Mutating a minibinder against a DUF1990 protein

The target is a DUF1990 domain-containing protein from Saprolegniaceae.

Target sequence: MSTTLRSFAALGATLTATGLLYAQLTVKSASCQFQPSPTLAPYKAAHVDVLTATMDAPVDLAKFASCFFRSPVFQAERVLLRLLGYGATTDAAIARLDFEPNDAVVVFRVVERTPDEVVLAWALSDDTRGHSWLHVADDGRSIEYATMFEPTRAVHWALVPFHLVYARVVLAAARYQYNKETVPTYEP

Starting binder sequence: MSVLFFALANYFLYPVGRDGKPRDPYPPNYVVFSKADYAEWERLKDAGDPNAPTWFDFKAAKRRAAQ

The predicted pose of the binder on its target:
């Protein structure tokens, strides 16, 4: 491996480790203490994970959801989904959404919206489908992010640990994007 | 919304069925619930009717009416 290639590999490893550390410091698991809201009761599944993160500003749910889908990590996921044939949604289109029913980003479609919750359904095939939930907590600054799906194949269960790591990174990236767009960046 | 690994696995599991079209998880006539529906329910609750439904029961009634 050339010196230039080793340098790019080292930079890539450093950025990955930094991102994982940031996610570890800013995102917490809430799965063990989760009690589903009445909004979530219809979407119960064998696998549920819940993560939480606190923003540096009050949370506007539609703005946060927009930042989630426009965050650097989720933009990489959108590129992959496009390459795999699931279609694409532009940043401009996402920015215009209020996340009301039938609003969509790629494979995700809003099916429920309350003032402080949104439920999106997603489907990749007939046996690979589920729901995602974003909820502004009572403190007005924290987001709860849940993923719910029914594993129907052994590979689904094998992927759960990878999903849990990735979900934490995605939520951390959403937090980063939201704070960047809503909190002044200068120091006094 | 973190479906990356499931999408990768699904791509290799179903090569014949990959037609490039987005999947719609529900048909167009699936009953969905908006902020306006929530506001309608809140008006019923705030009116003080002792028979006012819970949010869950309000949604169930709307689903039945749509059949």
């Amino acid at each position: 491996m050339s010196t230039t290639l080793r340098s790019f590999a080292a930079l890539g490893a450093t950025l990955t480790a930094t991102g994982l550390l940031y996610a570890q410091l800013t995102v917490k698991s809430a799965s063990c203490q989760f009690q589903p809201s009445p909004t979530l009761a219809p979407y119960k599944a064998a696998h549920v994970d819940v993560l939480t993160a606190t923003m540096d500003a009050p949370v506007d749910l539609a703005k946060f959801a927009s930042c989630f889908f426009r965050s650097p990590v989720f933009q990489a996921e959108r590129v992959l989904l496009r390459l795999l044939g699931y279609g694409a949604t532009t940043d401009a289109a996402i920015a215009r959404l209020d996340f009301e029913p039938n609003d969509a980003v790629v494979v995700f479609r809003v099916v429920e919206r309350t003032p402080d919750e949104v439920v999106l359904a997603w489907a990749l095939s007939d046996d690979t489908r589920g729901h995602s939930w974003l909820h502004v907590a009572d403190d007005g600054r924290s987001i709860e992010y849940a993923t719910m799906f029914e594993p129907t194949r052994a590979v689904h269960w094998a992927l759960v640990p990878f999903h849990l790591v990735y979900a934490r990174v995605v939520l951390a990236a959403a937090r980063y994007q939201y704070n960047k767009e809503t909190v002044p960046t200068y120091e006094p | 919304m973190s479906v990356l690994f499931f999408a990768l696995a699904n791509y290799f599991l179903y090569p014949v069925g990959r037609d490039g079209k987005p999947r719609d998880p529900y048909p167009p006539n699936y009953v969905v619930f908006s902020k306006a529906d929530y506001a309608e329910w809140e008006r019923l609750k705030d009116a003080g009717d002792p028979n006012a439904p819970t949010w869950f029961d309000f949604k169930a009634a709307k689903r039945r009416a749509a059949q």

All structures and binding effects described here are computed rather than measured, so experiments could tell a different story.

The first variant carries N10→D in the binder's first helix, where N10 hydrogen-bonds to target Y86, S125, T128 and the L124 backbone. The mutation is predicted to stabilize the complex, and this variant becomes the current lead. D10 keeps only the bonds to S125 and T128, and now rests against T128. A carboxylate may accept hydrogen bonds from these hydroxyls better than an amide does.

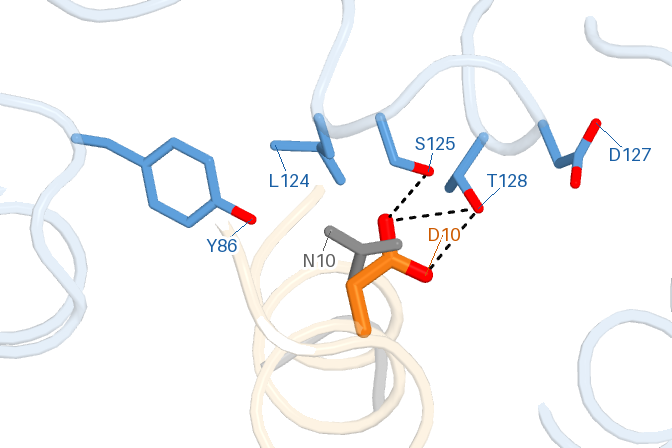
N10→D, with the old side chain in gray, the new one in orange, and target Y86, L124, S125, D127 and T128 in blue. Throughout, dashed lines are the polar contacts of just the one model drawn; the discussion ignores those that don't recur across predictions.

Next come the loop mutations D24→P/V32→T. In the current lead, D24 grazes target A123 and R129, while V32 lies against target P101 and V111. Predicted affinity is higher, and both mutations are carried forward. T32 keeps the same partners, P24 stays peripheral, and binder Y30 gains contact with target A121 and H131. Proline may stiffen the loop in a useful shape, though neither mutation is tested alone.

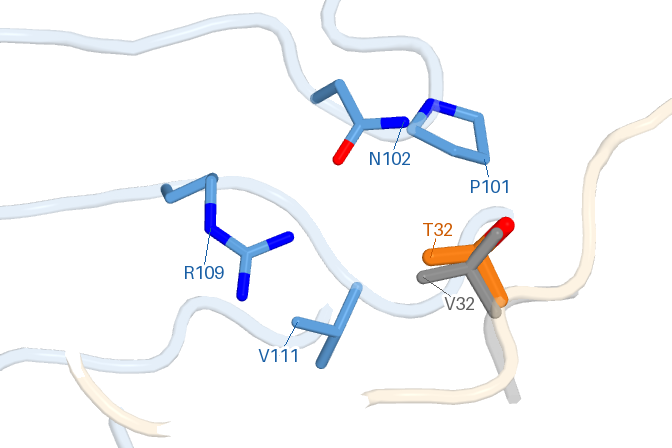
V32→T beside target P101, N102, R109 and V111.

In M1→Y/Y14→W, the methionine being replaced fills a hydrophobic target pocket that includes F68, F69, F108, L120 and L134, and Y14 leans on target R153. This variant scores below the current lead. Y1 reaches target W122, T147 and H163 but gives up much of the pocket lining, while W14 adds target V155. A rigid, polar-tipped ring probably fits the pocket less well than flexible methionine, although W14 could share the blame.

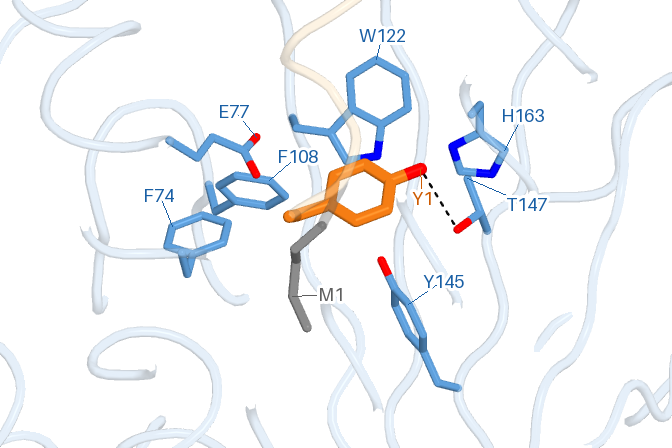
M1→Y among target F74, F108, W122, Y145, T147 and H163.

P24→K replaces the proline that skims target A123 and D126. The change is computed to be unfavorable. K24 finds no lasting partner, and binder L8 and V16 lose touch with target L80 and S125, respectively. This fits the idea that proline contributes through loop shape.

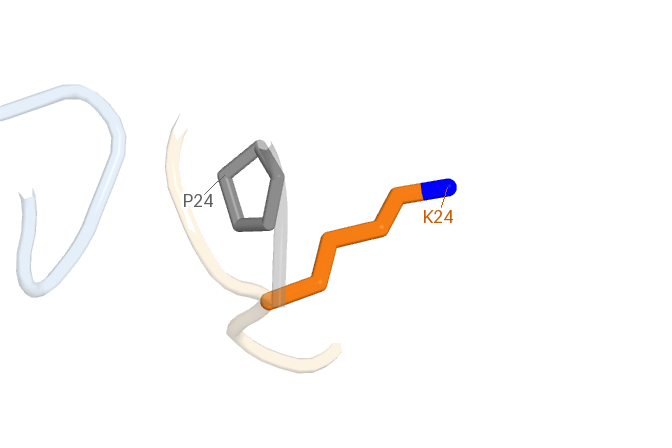
P24→K, with the old binder overlaid on the new pose and no target residue near enough to draw.

V3→F/Y14→F alters both ends of the first helix. V3 nestles among target L81, F108, W122 and L124, its backbone bonded to target E77, and Y14 touches target R153. Predicted affinity is essentially unchanged, so the current lead stays. F3 loses L81 and the E77 bond, binder M1 sheds some pocket contacts, and F14 adds target V155. Gains and losses may cancel.

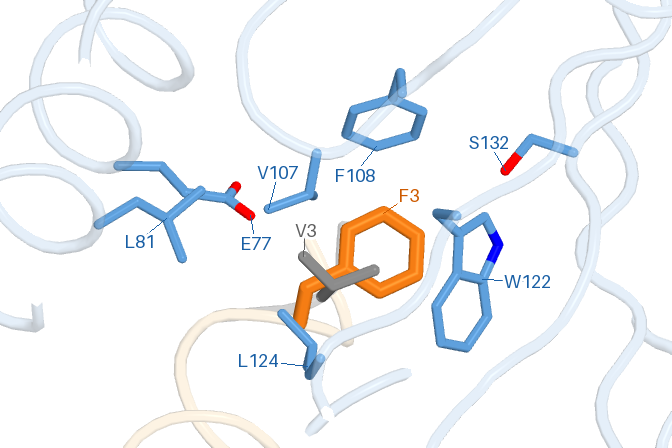
V3→F with target E77, L81, F108, W122 and L124.

With F6→Y/V16→E, the affected residues are a phenylalanine surrounded by target T128, F149, H156, L159 and H163, and a loop valine touching target S125. The variant scores about level with the current lead and is not kept. Y6 retains all but T128, and E16 forms a salt bridge with target R153. Pairing charges costs them some hydration, which may explain the lack of net gain.

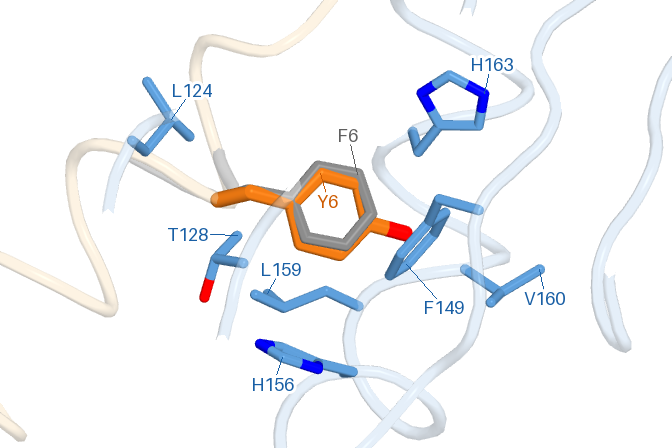
F6→Y amid target T128, F149, H156, L159 and H163.

Y11→F/Y38→L replaces one tyrosine resting on target L84 and another, in the second helix, covering target T114 and P115. The pair is predicted to destabilize the complex severely. F11 still meets L84, but L38 makes no stable contact, and binder Y30 loses its hold on target H131. Leucine probably lacks the reach and flat face needed here, though the lost Y11 hydroxyl may also matter.

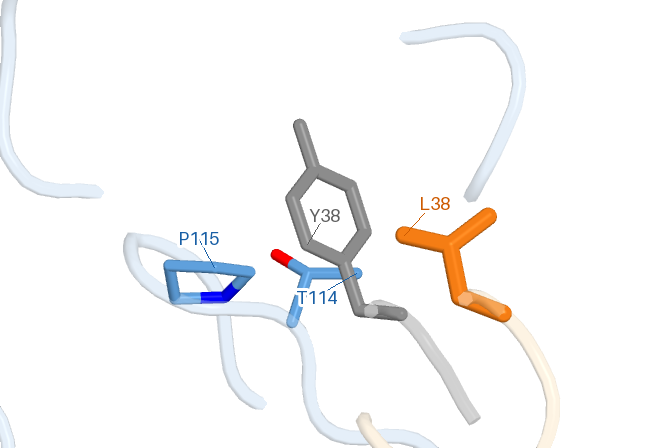
Y38→L next to target T114 and P115.

F5→L/Y30→F trims two aromatic residues. F5 sits against target F162 and Y166, while loop residue Y30 contacts target Y43, V111, A121 and H131, hydrogen-bonding to the histidine. The variant scores far below the current lead. It cannot be placed reliably on the target, so its contacts are unknown. Losing either the F5 ring or the Y30 hydroxyl could be responsible.

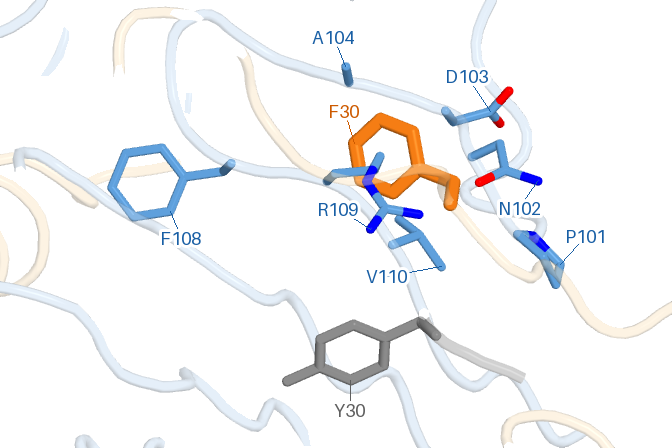
Y30→F, with the variant overlaid on the earlier design's pose, near target P101, F108 and R109.

S2→Y/R63→Y spans the binder. S2 hydrogen-bonds to target Y145 and H163, and R63, in the third helix, touches target P42 and forms a salt bridge with target E112. Together the mutations are expected to hurt. Y2 reaches target W122, T147 and F149 but retains only the backbone bond to H163, and Y63 shifts to target P38 and T39. The new ring contacts apparently do not repay the lost polar ones.

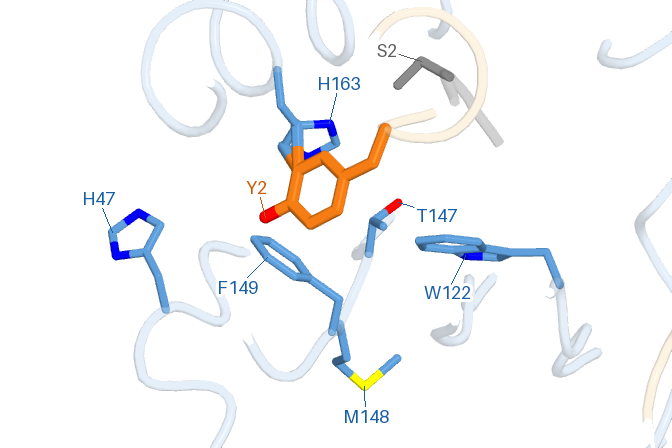
S2→Y, with the old binder overlaid on the new pose, among target W122, T147, F149 and H163.

R23→E reverses the charge of a loop residue that lies along target Y86 and hydrogen-bonds to it and to the target L84 backbone. Predicted affinity is lower. E23 has no persistent partner, plausibly because glutamate is shorter and cannot donate a hydrogen bond to a backbone carbonyl.

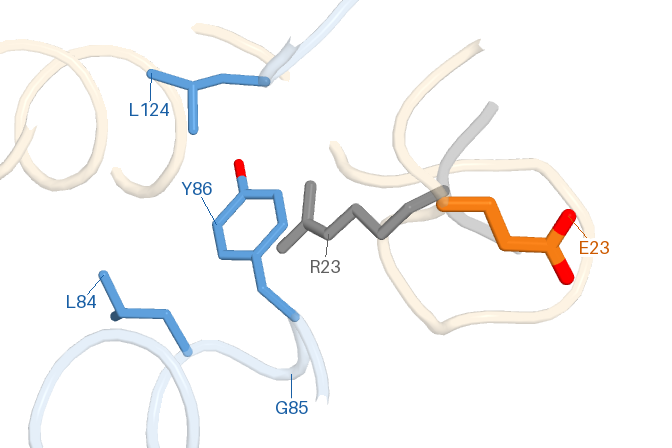
R23→E near target L84, G85, Y86 and L124.

W55→Y changes a third-helix tryptophan that rests on target T114. It is computed to be strongly unfavorable. Y55 touches target T39 instead, and binder Y30 parts from target A121. These modest shifts hardly explain so large a drop. The bulky indole may also support the binder's own fold.

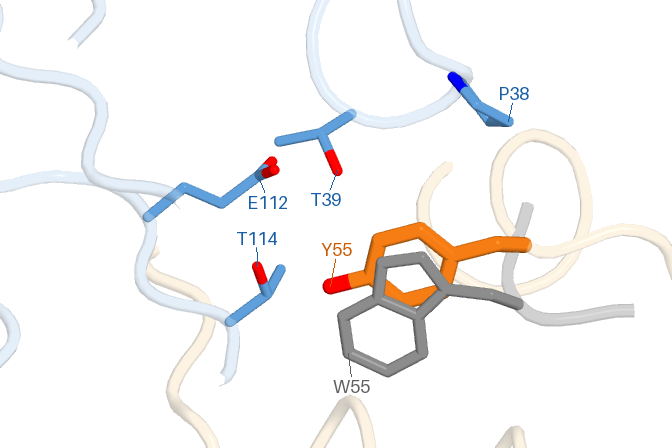
W55→Y with target P38, T39, E112 and T114.

L4→V/R63→F swaps a leucine touching target E77, L80 and Y166, along with the arginine paired with target E112. The result scores below the current lead. V4 preserves the leucine's partners, whereas F63 no longer engages the target. The missing salt bridge is a plausible cause, as is valine's weaker preference for helices.

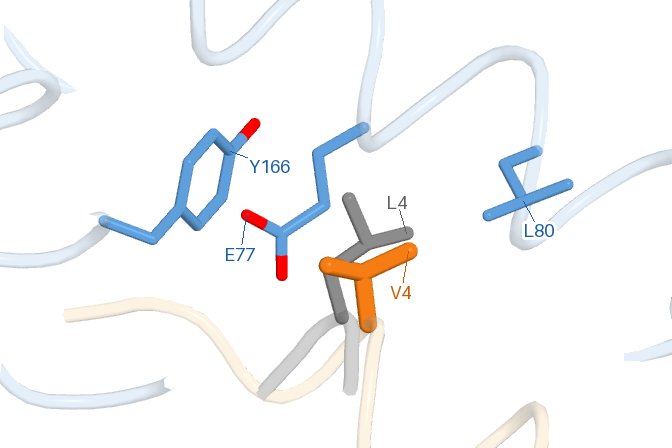
L4→V beside target E77, L80 and Y166.

In L8→I/W55→M, the original residues contact target L80 and T114, respectively. Predicted affinity is much lower, and no dependable binding arrangement emerges. The result agrees with a need for tryptophan at position 55, but a β-branched isoleucine in the first helix could contribute.

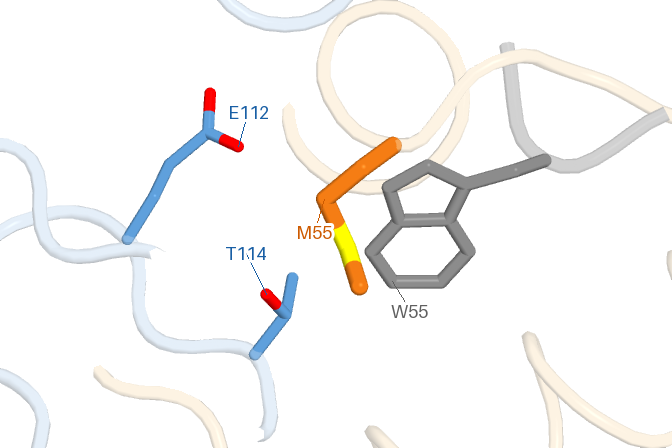
W55→M, with the variant overlaid on the earlier design's pose, near target E112 and T114.

Y30→F/R63→N revisits the tyrosine bonded to target H131 and the arginine paired with target E112. This combination is expected to hurt badly, and its position on the target is too uncertain to read contacts from. Both variants containing F30 fare this way, which points toward the hydroxyl without isolating it.

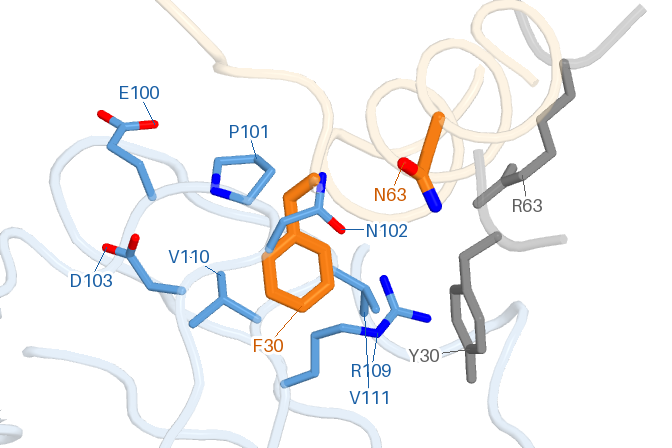
Y30→F/R63→N, with the variant overlaid on the earlier design's pose, near target E100, P101, R109 and V111.

V3→A/F6→Y returns to the valine beside target L81 and W122 and the phenylalanine beside target F149 and H163. The pair is predicted to destabilize the complex. A3 no longer reaches L81 or W122, and Y6 trades H163 for a hydrogen bond to the target H156 backbone. Since Y6 appears in an earlier neutral variant, the space left by alanine is the likelier cause.

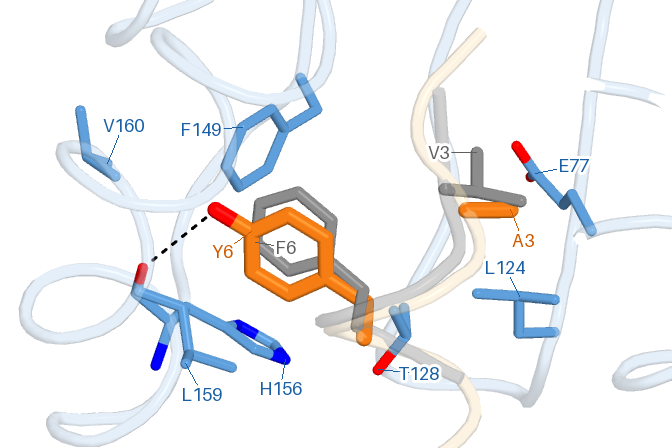
V3→A/F6→Y with target E77, L124, T128, F149, H156 and L159.

F5→W/Y30→A enlarges the ring on target F162 and Y166 and removes the one on target Y43, V111, A121 and H131. The computed effect is highly unfavorable. W5 keeps its neighbors and adds a bond to the F162 backbone, but A30 holds nothing, and binder K35 loses its salt bridge to target D98. Removing Y30 is again the main suspect.

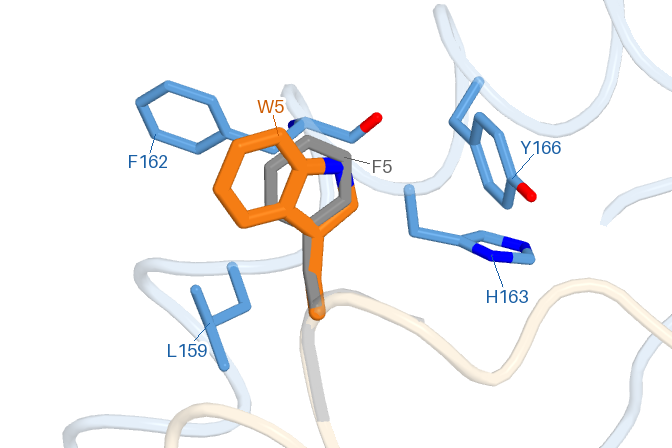
F5→W beside target L159, F162, H163 and Y166.

P15→G/F56→E changes a loop proline with no regular target partner and a third-helix phenylalanine that only brushes target P38 and A41. The variant scores above the current lead and replaces it. E56 settles against P38, while G15 stays off the target. The contacts offer little explanation. Glycine may relax the turn after the first helix, or glutamate may better suit the edge of the interface.

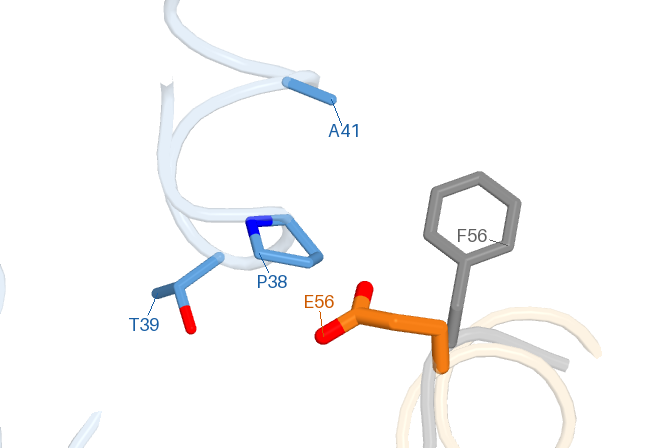
F56→E near target P38, T39 and A41.

The best design overall carries N10→D/P15→G/D24→P/V32→T/F56→E. Its predicted affinity is far higher than the starting binder's, and its interface is modelled with confidence.

Final binder sequence: MSVLFFALADYFLYGVGRDGKPRPPYPPNYVTFSKADYAEWERLKDAGDPNAPTWEDFKAAKRRAAQ

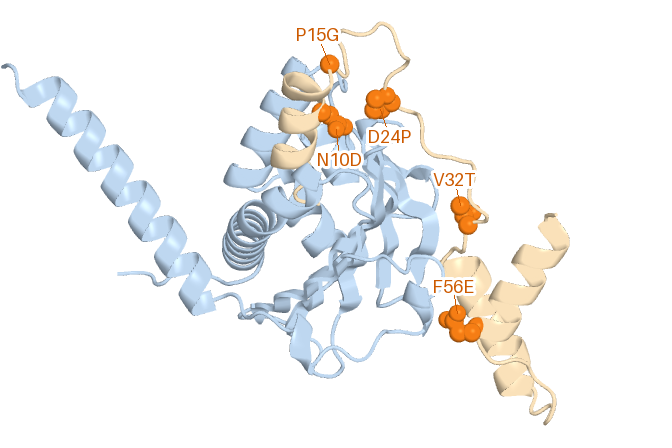
The final complex, with the target in pale blue, the binder in pale orange and the mutated side chains as orange spheres.

For this target, the predictions favor a binder whose N-terminus fits closely into the hydrophobic site. That means flexible M1 in the pocket, small hydrogen-bonding S2, a hydrophobe larger than alanine at position 3, leucine at 4, and aromatic rings at 5 and 6. Nearby, they favor aspartate at 10 for the target's S125 and T128 hydroxyls, arginine at 23 for target L84 and Y86, and proline at 24.

Along the target's strands, the predictions favor binder Y30 bonded to target H131, the binder F33 and K35 backbones paired with the strand at target V111 to R113, large aromatics at binder positions 38 and 55 over target T114, and binder R63 opposite target E112. Several of these preferences rest on paired mutations or on contacts alone. The changes to avoid appear to be bulky rings at binder positions 1 and 2, smaller replacements for Y30, Y38 or W55, and removal of the arginines at 23 and 63.